Student: The target is a DUF1851 domain-containing protein from Duganella: MPLIIEISRAWGWAGIHPEEVVAENDFGNLLVRATDGRYWRITPEEGMCEVVADDKASFEVLLRDQEFLHDWYMCELVEVARKHLGELTPPRKYCLKVPGYLGGAYDMPNLASAPIHEIIGMAGDLARQTYEPPSAPLLCDC

The starting design is a 92-residue minibinder: GVREKLEELRRQVRELYEKHLATKDKREKRKYIGYAGYLTMKFVKQVWDTSDPEVRRIAEELLKLAGELRAAGGDLEKREEVFKQIYELLMS

Structure prediction before any mutation:
Amino acid sequence: MPLIIEISRAWGWAGIHPEEVVAENDFGNLLVRATDGRYWRITPEEGMCEVVADDKASFEVLLRDQEFLHDWYMCELVEVARKHLGELTPPRKYCLKVPGYLGGAYDMPNLASAPIHEIIGMAGDLARQTYEPPSAPLLCDC
Amino acid sequence: GVREKLEELRRQVRELYEKHLATKDKREKRKYIGYAGYLTMKFVKQVWDTSDPEVRRIAEELLKLAGELRAAGGDLEKREEVFKQIYELLMS
């Protein structure tokens, strides 16, 4: 099953219409080109799915930005995870047991690994539950 | 009730904002902001059908601010600005 299908299922509520996964990091973050020509980042541990570049030219500029790359590679956290959990075996990525935006520590007791499809799917479902707007109240029941 | 939930949110966000100001670690800052956003949305959903006009007003403003927090994405400066607005709304 292509990862694109899981992205659409789990993160489509955020507005992404994925066409191609263009990069993955060791913590299951994805850079995704969408059908609208925009480039998105999915950050499972933060519950985020956001446009990071409006077109290919802007995306190429972003890929040369050292601050972006430092944030993208997550080298310090990856090294902690590797020492604690060992090397990754595809299709596994590191992850947090409890996501950071839900209070989970970026630290050894909260680190784990899982197949990328599970990380993306569960993170998207959870972020949707967190951020989906409430339904209008049933005023007639008042 | 809903007033009790509001006071609990105020306490939690105050604590998170204090922790946010106290750290220089950008990842810790993002964690505190993200958790505040989560608690805010949890509160909004819990009280959304309230008849209490003050709680409804606050919930509506918090929903708007939580949306702005998501829209800021990875821009820490923008997220910090929105977090401050959430804090100020709750502490007013």
């Amino acid at each position: 099953m292509p990862l694109i299908i899981e992205i659409s299922r789990a993160w489509g509520w955020a507005g992404i219409h994925p066409e191609e996964v263009v990069a993955e990091n060791d913590f299951g973050n994805l850079l995704v080109r969408a059908t609208d020509g925009r480039y998105w980042r999915i950050t499972p541990e933060e519950g985020m799915c956001e446009v990071v570049a409006d077109d290919k030219a802007s995306f190429e500029v972003l890929l040369r930005d050292q601050e972006f790359l430092h944030d993208w590679y997550m080298c310090e956290l990856v090294e902690v995870a590797r020492k604690h959990l060992g090397e990754l075996t595809p299709p596994r990525k590191y992850c947090l047991k409890v996501p950071g935006y839900l209070g989970g520590a970026y630290d050894m007791p909260n680190l784990a690994s899982a197949p990328i499809h599970e990380i993306i799917g569960m993170a998207g479902d959870l972020a949707r539950q967190t951020y989906e707007p409430p339904s209008a109240p049933l005023l007639c029941d008042c | 009730g809903v007033r009790e939930k509001l006071e609990e949110l105020r306490r939690q966000v105050r604590e998170l904002y204090e922790k946010h100001l106290a750290t220089k670690d950008k990842r810790e800052k993002r964690k505190y902001i993200g958790y505040a956003g989560y608690l805010t949305m949890k509160f909004v959903k819990q009280v959304w059908d309230t008849s209490d006009p003050e709680v409804r007003r606050i919930a509506e403003e918090l929903l708007k601010l939580a949306g702005e927090l998501r829209a800021a994405g990875g821009d820490l400066e923008k997220r910090e600005e929105v977090f401050k607005q959430i804090y100020e709304l709750l502490m007013s």

All structures and binding outcomes here are computed predictions, and none has been measured.

The first design is Lys26Leu + Tyr38Lys. The binder's Lys26 grazes the target's Glu67, and its Tyr38 rests on the target's Leu102 and Thr130. What happens?

Tutor: Computed binding goes down, and no reliable pose emerges. Lysine may be a poor replacement for a ring lying against leucine, but either substitution could be responsible. The starting design remains the running best.

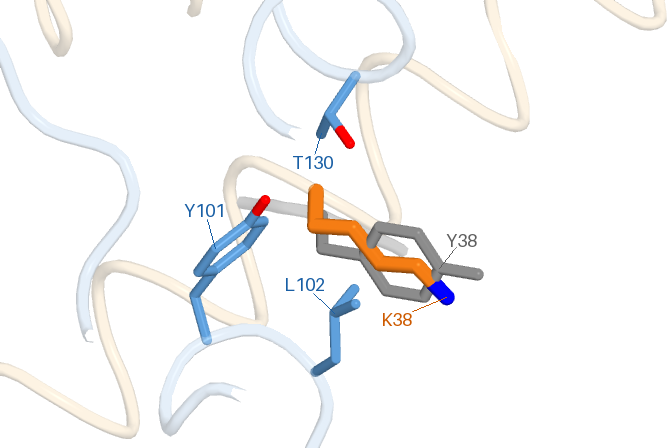
Tyr38Lys is shown with the target's Tyr101, Leu102 and Thr130, with the old side chain gray, the new one orange and target residues blue. These views use one predicted model apiece and draw its polar contacts as dashes; the text follows the consensus of the predictions, so the two can differ.

Student: What about Lys26Glu alone, at that light contact with the target's Glu67?

Tutor: It sends computed binding sharply down, leaving the binder's placement uncertain. Two negative charges would now be neighbours, so repulsion is a likely cause.

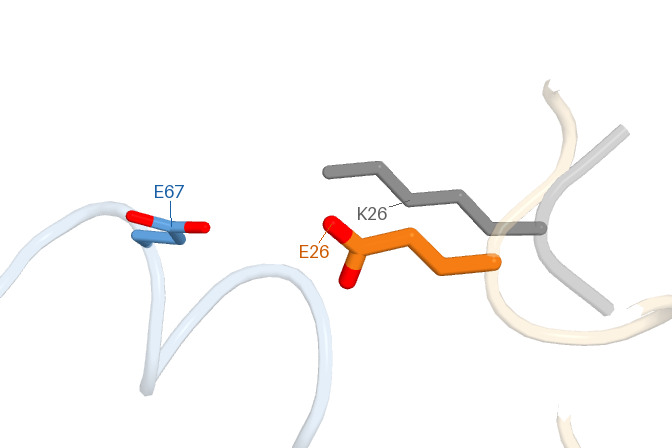
Lys26Glu is shown with the target's Glu67.

Student: Next is Arg57Ala + Arg70Gln, in the binder's third helix. Arg57 has no lasting target contact, while Arg70 lies against the target's Tyr131.

Tutor: Computed binding goes up a long way, and this becomes the running best. Ala57 makes no lasting contact either, and Gln70 still meets Tyr131. Elsewhere, the binder's Arg27 gains a salt bridge and a backbone hydrogen bond with the target's Asp71, and packs against its Met74. Removing the arginines may let the binder settle differently, but neither substitution can be credited alone.

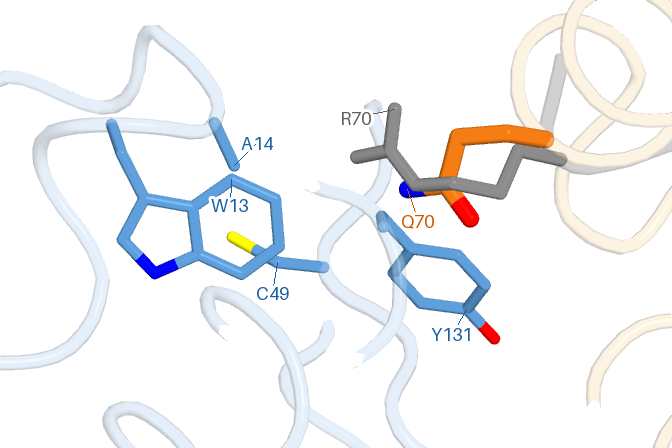
Arg70Gln is shown with the target's Trp13, Ala14, Cys49 and Tyr131.

Student: With both carried forward, how does Arg30His + Lys31Ser do? In the second helix, Arg30 forms salt bridges with the target's Glu46 and Asp71, and Lys31 lies on the target's Gly100 and Tyr106.

Tutor: Down goes computed binding, and the binder adopts a different pose. His30 just brushes the target's Pro90, while Ser31 hydrogen-bonds to the backbone of the target's Leu88. Shortening both side chains and giving up their charges probably removes an anchor.

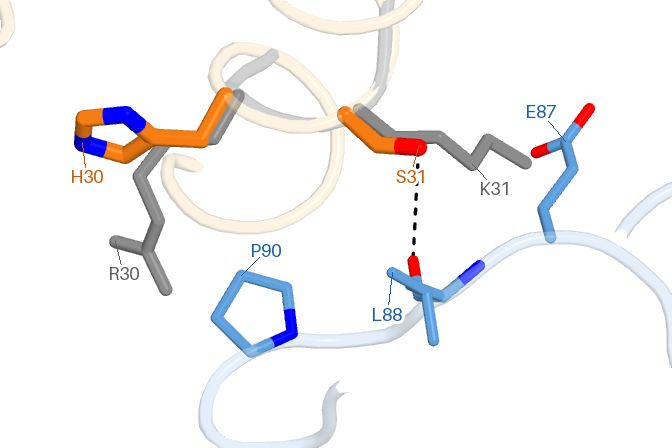
Arg30His + Lys31Ser is shown with the target's Glu87, Leu88 and Pro90, the old binder overlaid on the new pose.

Student: And Lys26Phe + Gly74Asn? In the running best, Lys26 has a salt bridge to the target's Glu67, and Gly74, in a binder loop, hydrogen-bonds through its backbone to the target's Glu50.

Tutor: The pair brings computed binding far down, with no trustworthy pose. Phenylalanine cannot form the salt bridge, and asparagine may disturb the loop, though their effects cannot be separated.

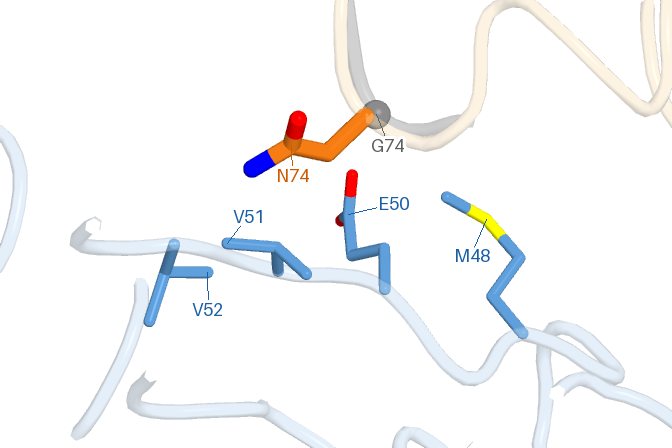
Gly74Asn is shown with the target's Met48, Glu50, Val51 and Val52, the variant overlaid on the earlier pose.

Student: Suppose only that glycine changes, as Gly74Gln, where the backbone meets the target's Glu50?

Tutor: Computed binding goes down. Gln74 keeps the backbone bond, packs against Glu50 and adds hydrogen bonds to the target's Thr43 and Glu46, so the contacts don't explain the loss. Perhaps the loop prefers a backbone shape that glycine adopts most easily.

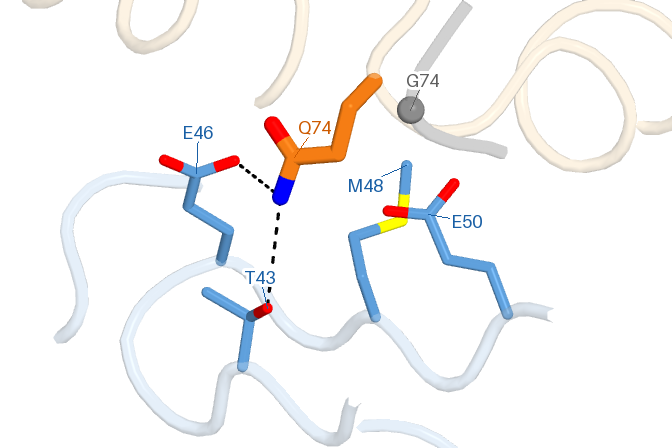
Gly74Gln is shown with the target's Thr43, Glu46, Met48 and Glu50.

Student: Now Arg30Leu + Tyr35Thr. Arg30 pairs with the target's Glu46 and Asp71. Tyr35 lies along the target's loop at Tyr101, Leu102 and Gly103, with a backbone-to-backbone hydrogen bond to Tyr101.

Tutor: There is a large drop in computed binding, and the pose becomes unreliable. Leucine offers the acids no charge, and threonine would cover less of the loop. Either could account for it.

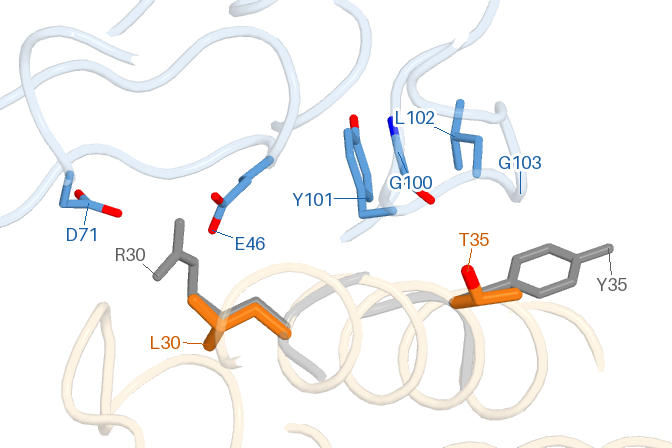
Arg30Leu + Tyr35Thr is shown with the target's Glu46, Asp71 and Gly100 to Gly103, the variant overlaid on the earlier pose.

Student: What does Arg30Lys do at those same salt bridges to the target's Glu46 and Asp71?

Tutor: Computed binding goes steeply down. Lys30 only skims the target's Glu46 and Glu50, and the salt bridges are gone. Positive charge alone seems insufficient: arginine's longer reach and broad guanidinium group probably let it span both acids.

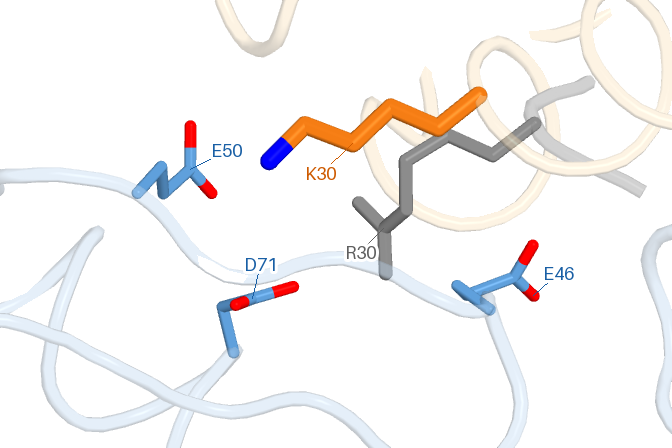
Arg30Lys is shown with the target's Glu46, Glu50 and Asp71.

Student: How about Lys31Phe, where the lysine rests on the target's Gly100 and Tyr106?

Tutor: That takes computed binding far down, and no dependable pose is found. A rigid ring may not fit where a slender, flexible chain lies, and the positive charge is lost too.

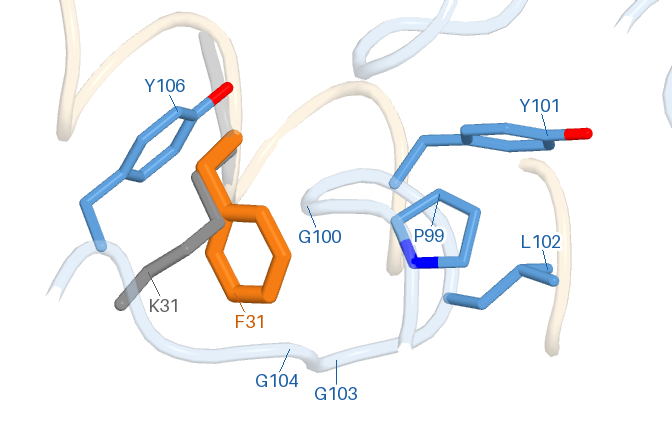
Lys31Phe is shown with the target's Pro99 to Gly104 and Tyr106, the variant overlaid on the earlier pose.

Student: Then there is Tyr35Trp + Leu63Val. Tyr35 covers the target's Tyr101 to Gly103, and Leu63, in the third helix, touches the target's Pro134.

Tutor: Computed binding goes down heavily. Trp35 keeps packing on Tyr101 and Gly103 but loses Leu102 and the backbone bond, while Val63 has no stable contact. The binder's Arg30 also lets go of the target's Glu46. New contacts from the binder's Gly34, Trp48 and Arg79, to the target's Tyr131, Ala136 and Met48 respectively, don't compensate. A bulkier ring or a shortened position 63 may shift the binder.

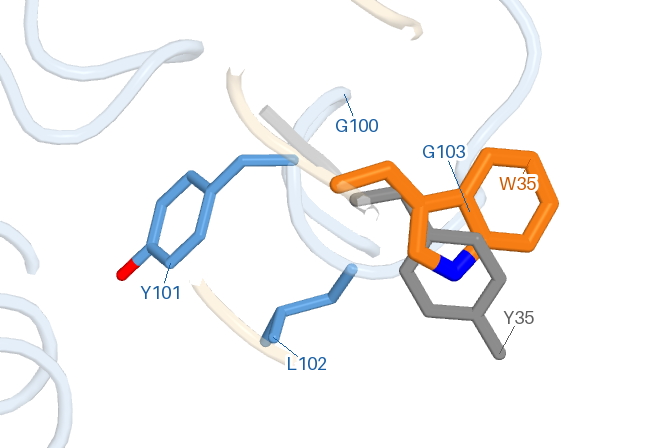
Tyr35Trp is shown with the target's Gly100, Tyr101, Leu102 and Gly103.

Student: What of Arg27Val? This arginine bonds to both the side chain and backbone of the target's Asp71, and packs against its Met74 and Tyr106.

Tutor: The design's computed binding goes far down, without a convincing pose. Short, uncharged valine could supply neither the salt bridge nor the side-chain hydrogen bond, which likely explains it.

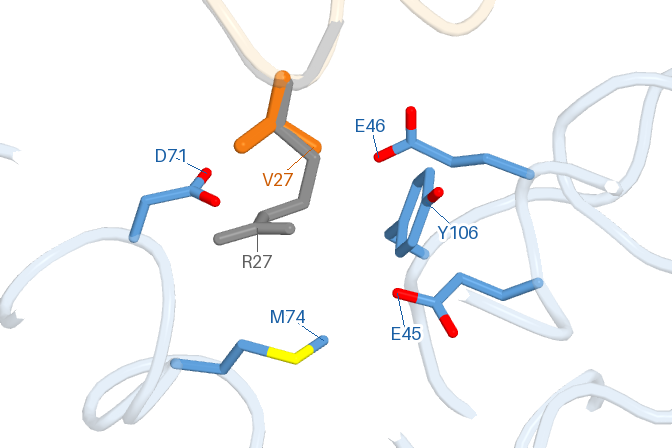
Arg27Val is shown with the target's Glu45, Glu46, Asp71, Met74 and Tyr106, the variant overlaid on the earlier pose.

Student: And Lys31Tyr, again at the contact with the target's Gly100 and Tyr106?

Tutor: Computed binding goes down sharply, and the placement is uncertain. Tyrosine fares like phenylalanine despite its hydroxyl, suggesting that an uncharged aromatic ring suits this spot poorly.

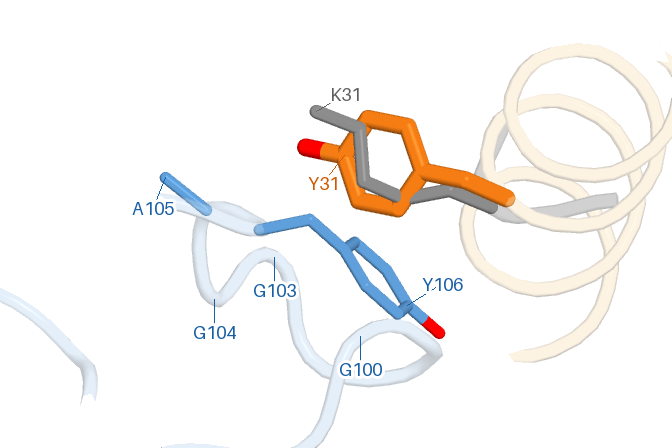
Lys31Tyr is shown with the target's Gly100 and Gly103 to Tyr106.

Student: Next, Arg30Asn replaces the binder's partner for the target's Glu46 and Asp71.

Tutor: A large fall in computed binding follows, with no credible pose. Asparagine can donate hydrogen bonds, but it is neutral and probably too short to link the acids. As with lysine, arginine's geometry is missing.

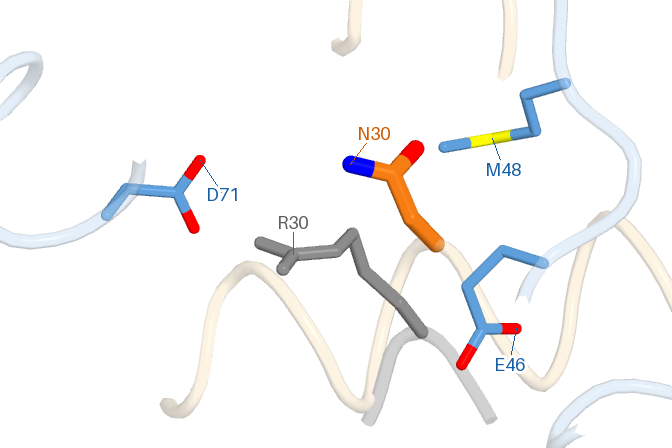
Arg30Asn is shown with the target's Glu46, Met48 and Asp71.

Student: What happens with Leu63Trp, where leucine sits against the target's Pro134?

Tutor: Computed binding goes down. Trp63 reaches the target's Pro133 as well as Pro134, and the binder's Trp48 picks up the target's Ala136. Aromatic rings often pack well on proline, so these contacts leave the decline unexplained, though the extra bulk may be awkward.

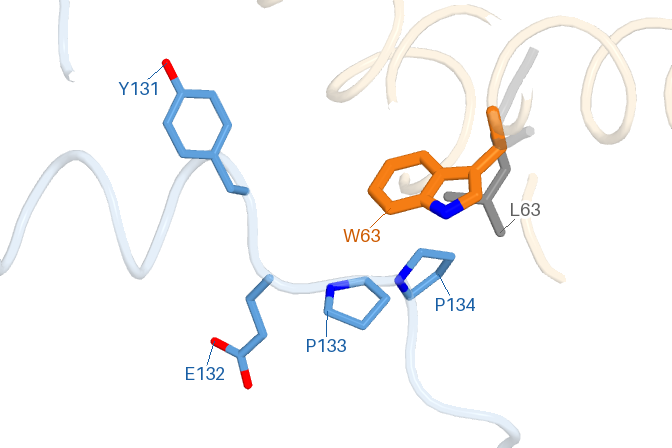
Leu63Trp is shown with the target's Tyr131, Glu132, Pro133 and Pro134.

Student: How does Arg27Met + Tyr35Leu fare? Arg27 meets the target's Asp71, Met74 and Tyr106, and Tyr35 meets its Tyr101 to Gly103.

Tutor: Together they drive computed binding far down and leave no reliable pose. Methionine retains length but cannot make a salt bridge, and leucine lacks a flat face to lay on the loop. Both losses are plausible causes.

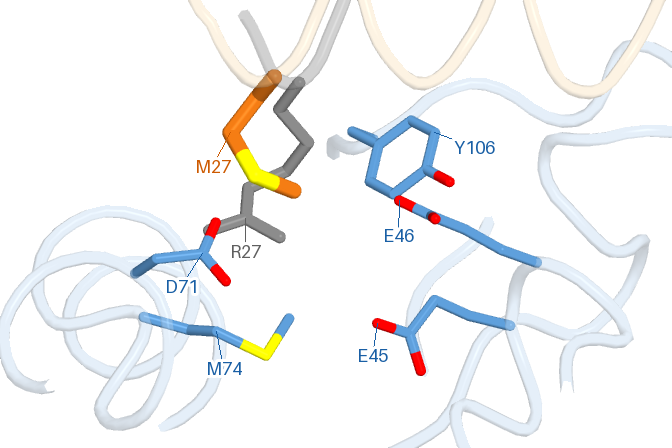
Arg27Met is shown with the target's Glu45, Glu46, Asp71, Met74 and Tyr106.

Student: And Tyr38Phe + Lys45Asn? Tyr38 packs against the target's Leu102 and Thr130. Lys45 hydrogen-bonds to the backbone of the target's Gln129, Thr130 and Glu132, and touches its Pro134.

Tutor: Computed binding goes a long way down, and the pose is in doubt. Those residues lie around the end of a target helix, where exposed carbonyls suit a lysine's positive tip, and asparagine may fall short of them. The hydroxyl removed at position 38 could also matter.

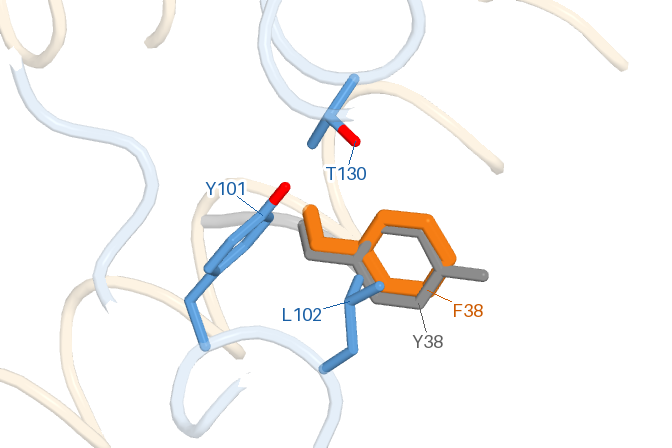
Tyr38Phe is shown with the target's Tyr101, Leu102 and Thr130.

Student: What about Tyr35His alone, on the target's Tyr101, Leu102 and Gly103?

Tutor: Computed binding goes up, making this the running best. His35 keeps the same packing and the backbone bond to Tyr101, so the contacts offer no clear reason. A smaller, polar, flat ring may fit the loop more comfortably. That would be consistent with the tryptophan, leucine and threonine designs, although each of those carries a second substitution.

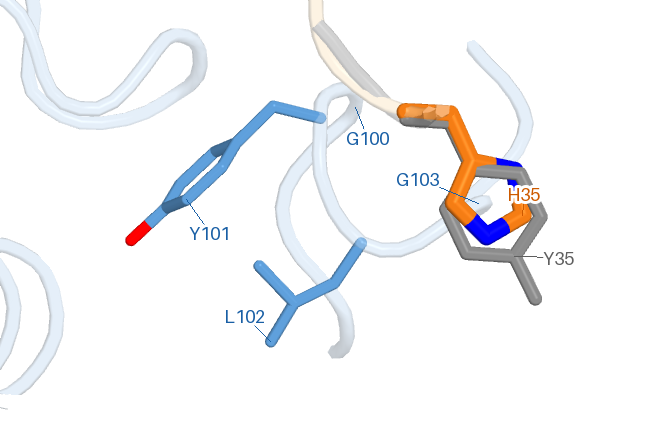
Tyr35His is shown with the target's Gly100, Tyr101, Leu102 and Gly103.

Student: Keeping His35, what does Lys31Arg do where the lysine touches the target's Gly100 and Tyr106?

Tutor: Computed binding holds about level, so the running best keeps Lys31. Arg31 retains both contacts and adds the target's Gly104 and Ala105, while the binder's Tyr38 gains the target's Tyr101. Either long, flexible, positive side chain seems acceptable, and the extra contacts bring no evident benefit.

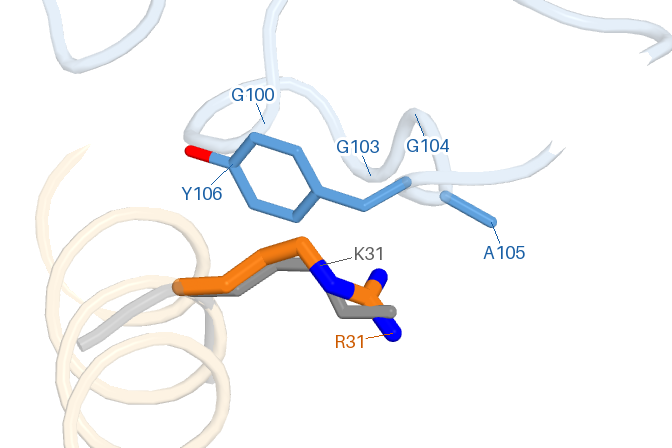
Lys31Arg is shown with the target's Gly100 and Gly103 to Tyr106.

Student: Which design is best overall?

Tutor: The one carrying Tyr35His + Arg57Ala + Arg70Gln. Its computed binding is far above that of the start, and its interface is confidently predicted: GVREKLEELRRQVRELYEKHLATKDKREKRKYIGHAGYLTMKFVKQVWDTSDPEVRAIAEELLKLAGELQAAGGDLEKREEVFKQIYELLMS

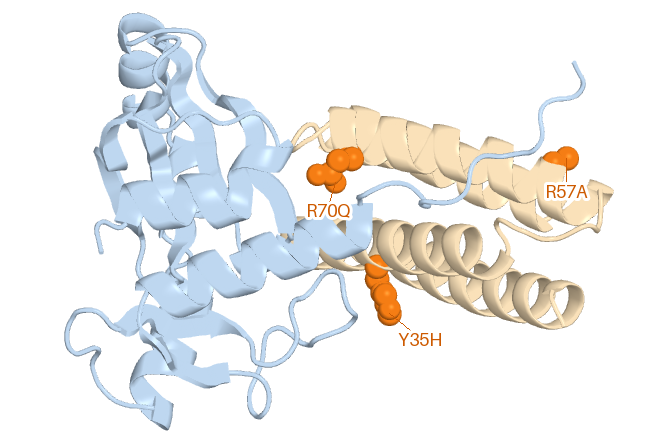
The whole final complex is shown with the target pale blue, the binder pale orange and the side chains that differ from the start as orange spheres.

Student: So what does this target want from a binder?

Tutor: The predictions favor a second helix that presents positive side chains to the target's acids: Lys26 to Glu67, Arg27 to Asp71, and Arg30 to both Glu46 and Asp71. Position 30 appears to need arginine specifically. Against the target's loop from Gly100 to Tyr106, they favor lysine or arginine at binder position 31 and histidine's compact ring at 35.

The best design also keeps Tyr38 on the target's Leu102 and Thr130, and Lys45 at the target's backbone around Gln129 to Glu132, though these change only in paired substitutions. The binder's Met41 and Gln70 meet the target's Tyr131, while its Val44, Trp48 and Leu63 gather on the target's Pro134. Of these, only Leu63 is varied alone. Ala57 and Gln70 are favored as a pair, and glycine is preferred at binder position 74.

The predictions argue against an acid at binder position 26, short or neutral replacements for the arginines at 27 and 30, and aromatic rings at 31. They also discourage adding bulk merely to gain contacts, since Trp63 and Gln74 each touch more of the target while computed binding goes down.